# Mutating a minibinder against a bacterial DUF2911 protein

The starting design is a 65-residue, four-helix minibinder that sits against loops of a bacterial DUF2911 domain-containing protein. All structures and binding effects here are model predictions, and experiments might disagree.

Target: MSKSTWILALAVTLLAADVPRADAKVAAPPARGDDSKRKSKNGKADGTVGGVRVLVQYGRPEVRGRKVFGELVSWGKLWRAGANEATTVTFYRDAKVEGRKIKAGSYALFAVPGKKKWVFVFNKQPKQWGAYKHDKGKDALRVTVKPKASKHTEALTFDVGKKKVTLRWAKVSVGFRVSR

Starting design: NRLDRIGFLEPDEIESFIAWLRENEGDSDEGRQAARDLLAQMRQRAARDPRFLSAEAVRQLRAFL

Computed backbone of the complex, before any changes:
């Protein structure tokens, strides 16, 4: 190889070694399966909430004229907050959820719906289907929040807002506050 | 029953779950037990909606076992 080829290869290697990597401290969340044949399509919400970048990846079930909370989704029971693979929430730095600390990383997000209160459950095993393999011993955090009535939302939707991550589906809106 | 925590919303979720089991549980005792439990739940659900017990899903589960 020519001297120029060696010098160029060395320069490229040094530049690559010096480039900061955005995800050097946080592993990528689990990939979701192909949704081309799914009725409940994959969804993604990516934004900055409370000064923390958060990525939510989830399945988007539709109401389809059915009764959701109290029928399709039982009151008081753990629910995958989505469809198909577990909903995942990735915090790209250490954060607080409802004022409680959580480490940077990916979590499975579950919910326990209630008429007056909901519990959001952040679990350290993000790679699972629904809540099938939920291990309570791997729950990193549980936070209690109050739901609000909302206008009808046909497809389950997560929004990453300025202060809250919010889930909307059917006539319910419920979320958790995120801060640094 | 672990499968009660899944709460399948649509029949296509059955095939999606089987694909997940194959990829993530492989050839294991845990995976085979999940497949047997799933077949039992599919028969229960099919009483109300036959689409929960498709011939293709049954073939995929039997090949997994």

The binder's R2, L3, I6, F17 and A34 gather around target Y132, while its I6, F17 and W20 lie against target W129. Nearby, binder E10 forms salt bridges with target R64 and R66, and binder E13 with target R80. Each mutant is compared with the parent, the best design up to that point.

## A34M

If A34M is introduced, predicted binding improves. Both side chains rest against target Y132 from helix 3, but the longer methionine may cover the ring more fully. Binder F8 also picks up target P61 and V73, while contacts with target R38 fall away. This mutant becomes the parent.

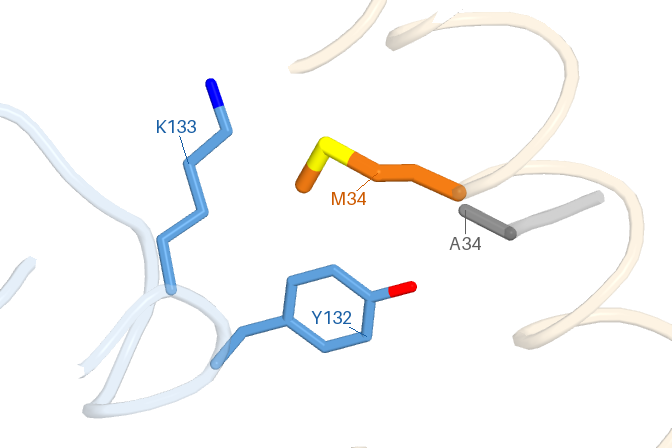
A34M beside target Y132 and K133, with the old side chain gray, the new one orange and target residues blue. Here and below, any dashes link polar atoms that lie close in one sampled model; the description keeps to bonds found in a majority of the models.

## E10G+E13Q

As a result of E10G+E13Q, predicted affinity drops sharply, and the binder can no longer be placed reliably. The parent's glutamates pair with target R64, R66 and R80. Neither replacement is charged, so lost salt bridges are the likely cause, though the two effects cannot be separated.

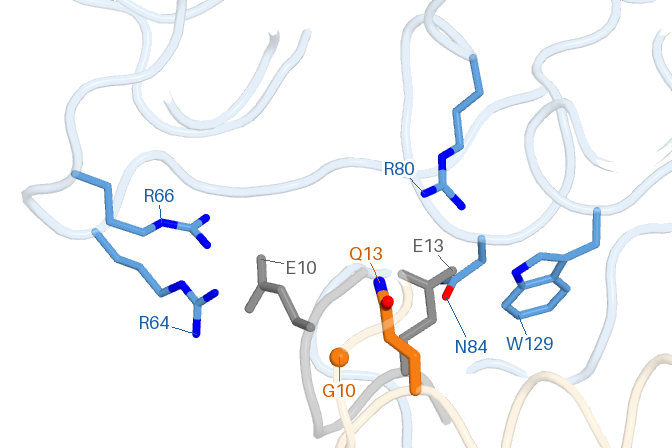
E10G+E13Q with target R64, R66, R80, N84 and W129.

## M34A+Q41Y+A55P

Evaluated together, M34A+Q41Y+A55P help computed binding. The restored alanine still touches target Y132, so methionine is dispensable here. Binder positions 41 and 55 have no lasting target contact before or after, and the contacts leave the gain unexplained. All three mutations carry forward.

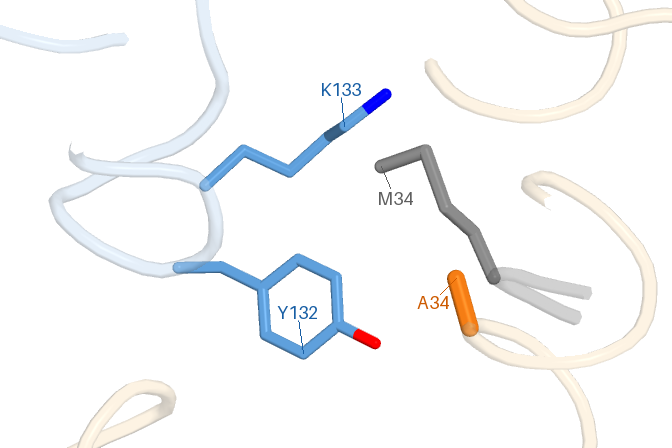
M34A beside target Y132 and K133.

## E13L

With E13L, the binder's modelled hold loosens drastically, leaving no dependable pose. In the parent, E13 pairs with target R80 and hydrogen-bonds to the backbone of target N84. Leucine can do neither, and this single mutation suggests that the polar anchor is central to the interface.

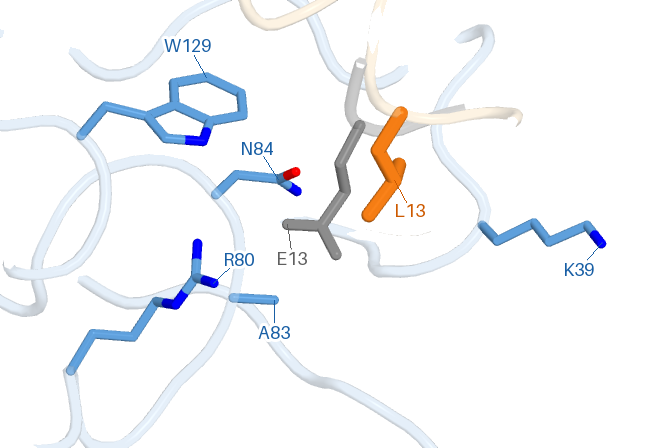
E13L with target K39, R80, A83, N84 and W129.

## D4E+I6L

With D4E+I6L, the binder likely ranks above the parent. Position 4 gives up a salt bridge to target K77. At position 6, however, isoleucine touches only target Y132, whereas leucine also reaches R80, W129, G130 and A131, and its backbone hydrogen-bonds to R80. Leucine's branching may fit this surface better, although neither mutation is tested alone. Both are kept.

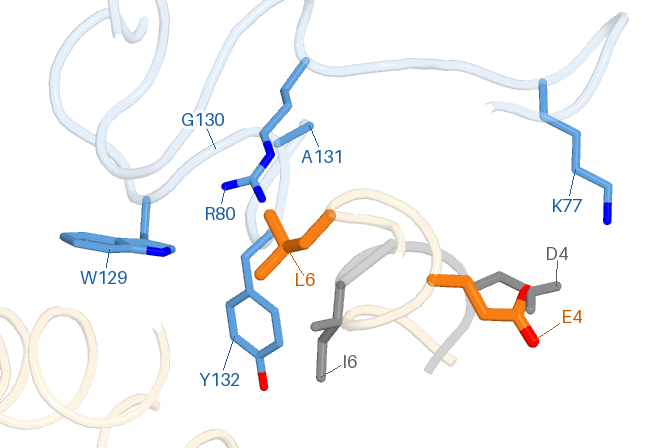
D4E+I6L with target K77, R80, W129, G130, A131 and Y132.

## F8L+S16L+N24E

Think of F8L+S16L+N24E as neutral for predicted binding. Binder L8 settles against target L72, which phenylalanine only grazes. L16 adds target R38 to the existing W129 contact, and E24 turns a hydrogen bond with target K127 into a salt bridge. New contacts evidently need not add up to a gain, and the parent stays.

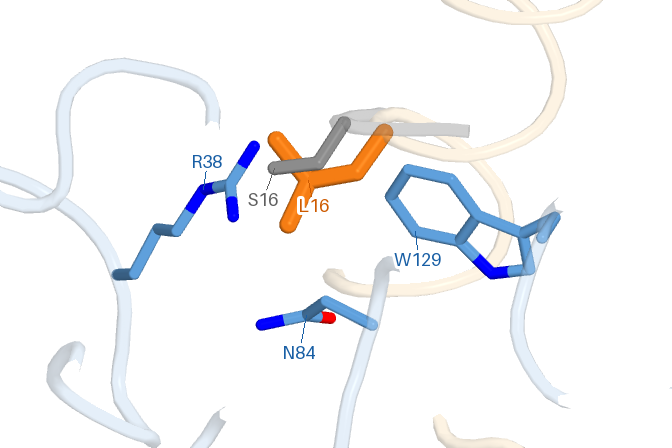
S16L with target R38, N84 and W129.

## R2N+E30G

If R2N+E30G is introduced, predicted binding suffers. Binder R2 lies against target Y132 and hydrogen-bonds to its backbone, while the shorter asparagine hardly reaches it. Glycine at 30 loses the contact with target K133 and may also loosen helix 3. Either mutation could be responsible.

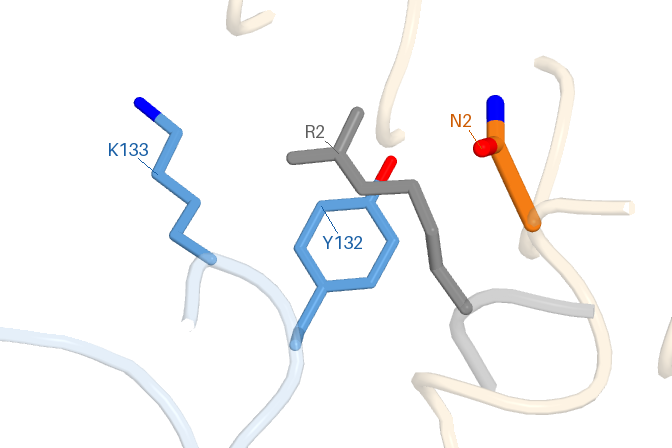
R2N beside target Y132 and K133.

## E10A+D12S+E30N

As a result of E10A+D12S+E30N, computed affinity falls steeply. Alanine forfeits the salt bridges to target K39 and R66. Serine only brushes K39, where aspartate packs and hydrogen-bonds to the backbone, and asparagine keeps little contact with target K133. Removing acids from such a positively charged surface probably accounts for the loss.

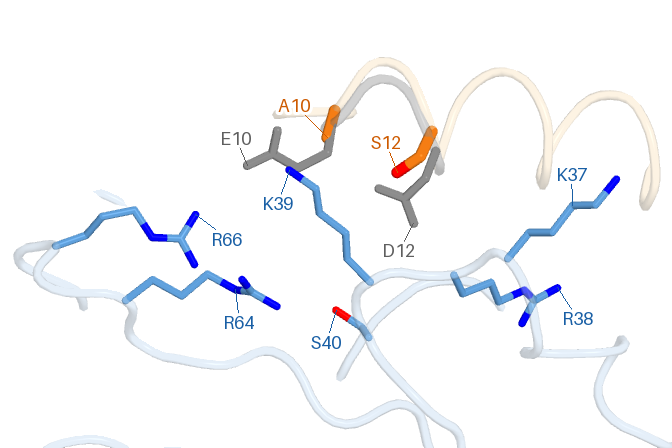
E10A+D12S with target K37, R38, K39, S40, R64 and R66.

## L6Y+F17Y

Evaluated together, L6Y+F17Y hurt predicted binding, and the pose shifts. Binder Y6 keeps target A131 and Y132 and gains L78, but loses leucine's contacts with R80, W129 and G130. Binder Y17 still lies against W129 and Y132. Extra bulk or the added hydroxyls may be hard to accommodate here.

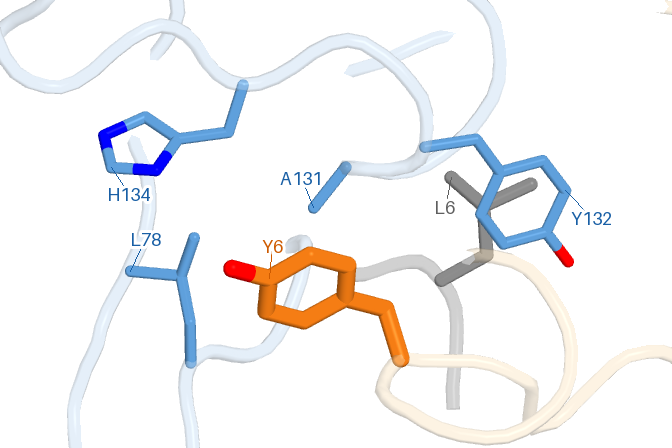
L6Y with target L78, A131, Y132 and H134, the old binder overlaid on the new pose.

## W20F+L38M+V58I

With W20F+L38M+V58I, the binder's modelled hold tightens. The smaller ring at position 20 keeps target K127, Q128 and W129 and adds E85. Binder positions 38 and 58 make no consistent target contact, so any effect of theirs is probably indirect, perhaps through the binder's own packing. Credit cannot be divided, and all three enter the parent.

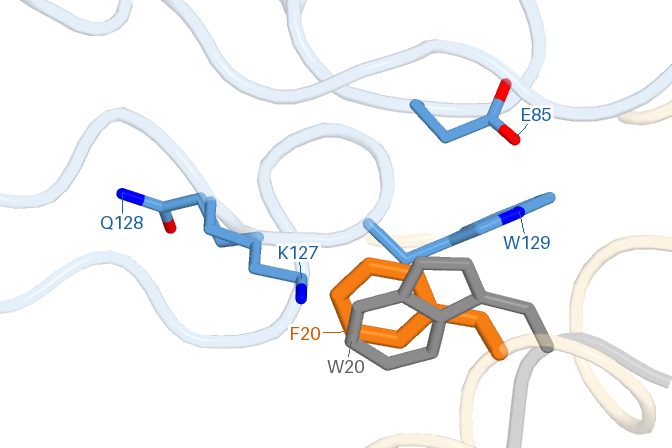
W20F with target E85, K127, Q128 and W129.

## R5M+E25Q

With R5M+E25Q, the binder likely ranks alongside the parent, which is retained. Methionine trades arginine's hydrogen bonds to the backbone of target A131 and Y132 for packing against L78, A131 and Y132. Glutamine gives up the salt bridge to target K133. Either these polar contacts matter little or the new packing compensates.

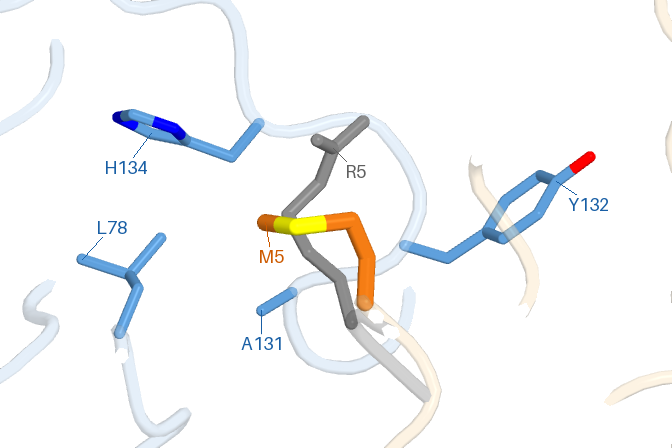
R5M with target L78, A131, Y132 and H134.

## L6F+F20W+M38V

Think of L6F+F20W+M38V as a large downgrade to predicted binding. Binder F6 keeps target Y132 but loses W129, while W20 touches the same residues as phenylalanine. Position 38 remains out of contact, though valine is a poorer helix former than methionine. The contacts do not explain so large a drop.

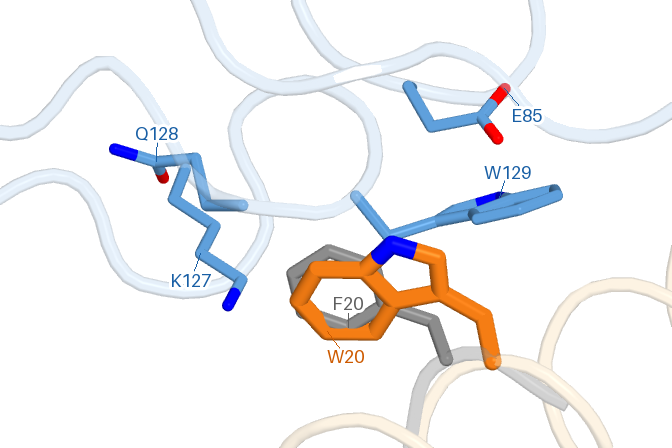
F20W with target E85, K127, Q128 and W129.

## F8H+E10D+G26A

If F8H+E10D+G26A is introduced, predicted binding barely changes, so the parent stands. Binder H8 preserves the packing on target L72 and the backbone hydrogen bond to R80, and position 26 stays clear of the target. Aspartate loses target K39 but still pairs with R64 and R66. Set beside the glycine and alanine mutants, this suggests that charge matters more than length at position 10.

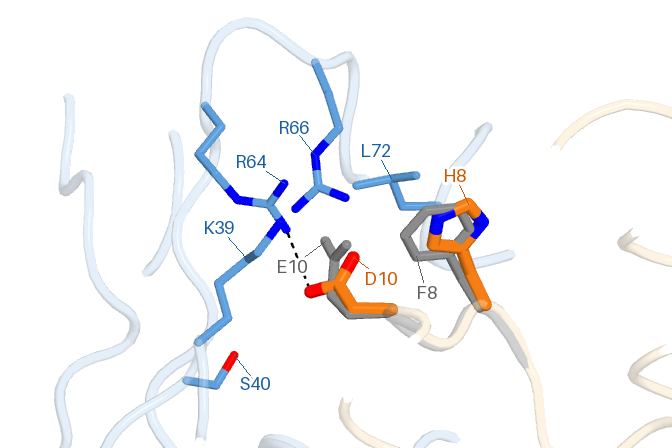
F8H+E10D with target K39, S40, R64, R66 and L72.

## E13Q+F20Y

As a result of E13Q+F20Y, computed affinity decreases. Glutamine keeps the hydrogen bond to target N84 but loses the R80 salt bridge and the W129 contact. Tyrosine retains target Q128 and W129, exchanging E85 and K127 for K133. The missing charge fits the other losses at position 13, though tyrosine may contribute.

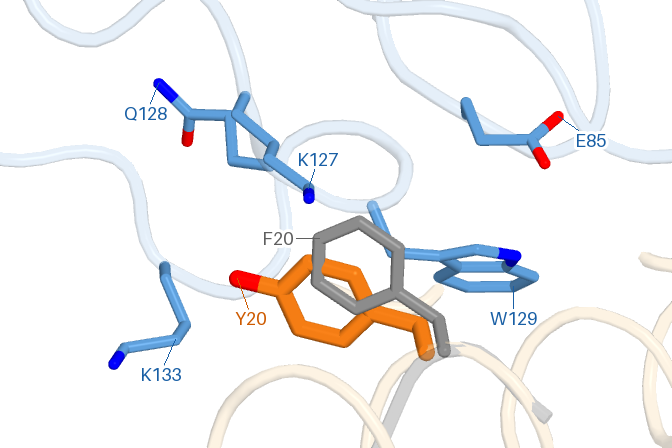
E13Q+F20Y is represented by F20Y, with target E85, K127, Q128, W129 and K133.

## L6F+D27G+I58V

Evaluated together, L6F+D27G+I58V neither help nor hurt predicted binding appreciably, and the parent stays. Binder F6 again keeps target Y132 and loses W129, while positions 27 and 58 have no sustained target contact. Phenylalanine can therefore be tolerated at 6, hinting that the earlier drop involves F20W, M38V or the combination.

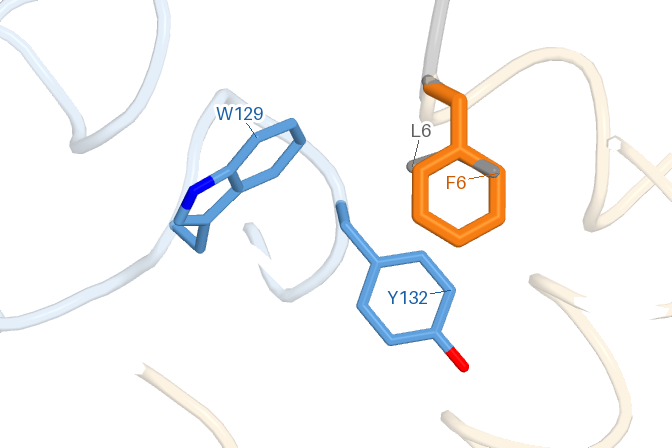
L6F beside target W129 and Y132.

## What this target wants

The best design carries D4E+I6L+W20F+L38M+Q41Y+A55P+V58I. It is predicted to bind far better than the start, with a confidently modelled interface.

Final design: NRLERLGFLEPDEIESFIAFLRENEGDSDEGRQAARDMLAYMRQRAARDPRFLSPEAIRQLRAFL

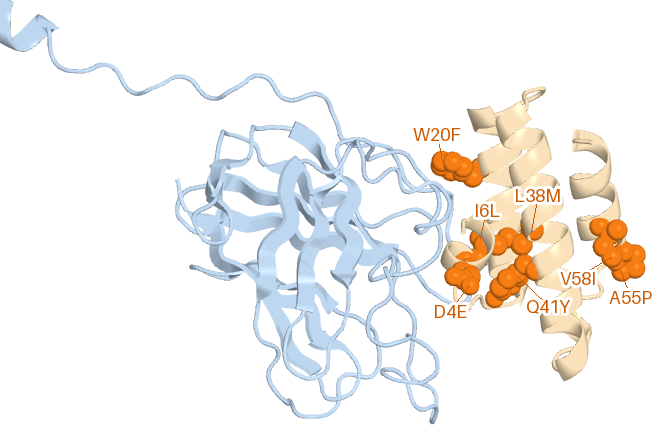
The final complex, with the target pale blue, the binder pale orange and side chains that differ from the start as orange spheres.

The predictions favor acids facing the target's arginines: glutamate at binder position 13 for R80, and glutamate or aspartate at 10 for R64 and R66. Every mutant that removes either charge fares worse.

They also favor hydrophobic packing around target W129 and Y132, supplied by binder L6, F17 and F20, with alanine sufficient at 34. Phenylalanine is tolerated at 6, but tyrosines at 6 and 17 together are best avoided, and mutants restoring tryptophan or placing tyrosine at 20 lose ground. Binder R2, D12 and E30 seem worth keeping, although each is only changed alongside other residues.

Binder positions 5, 8, 16, 24 and 25 appear more forgiving, and extra contacts there bring no predicted gain in the combinations tried.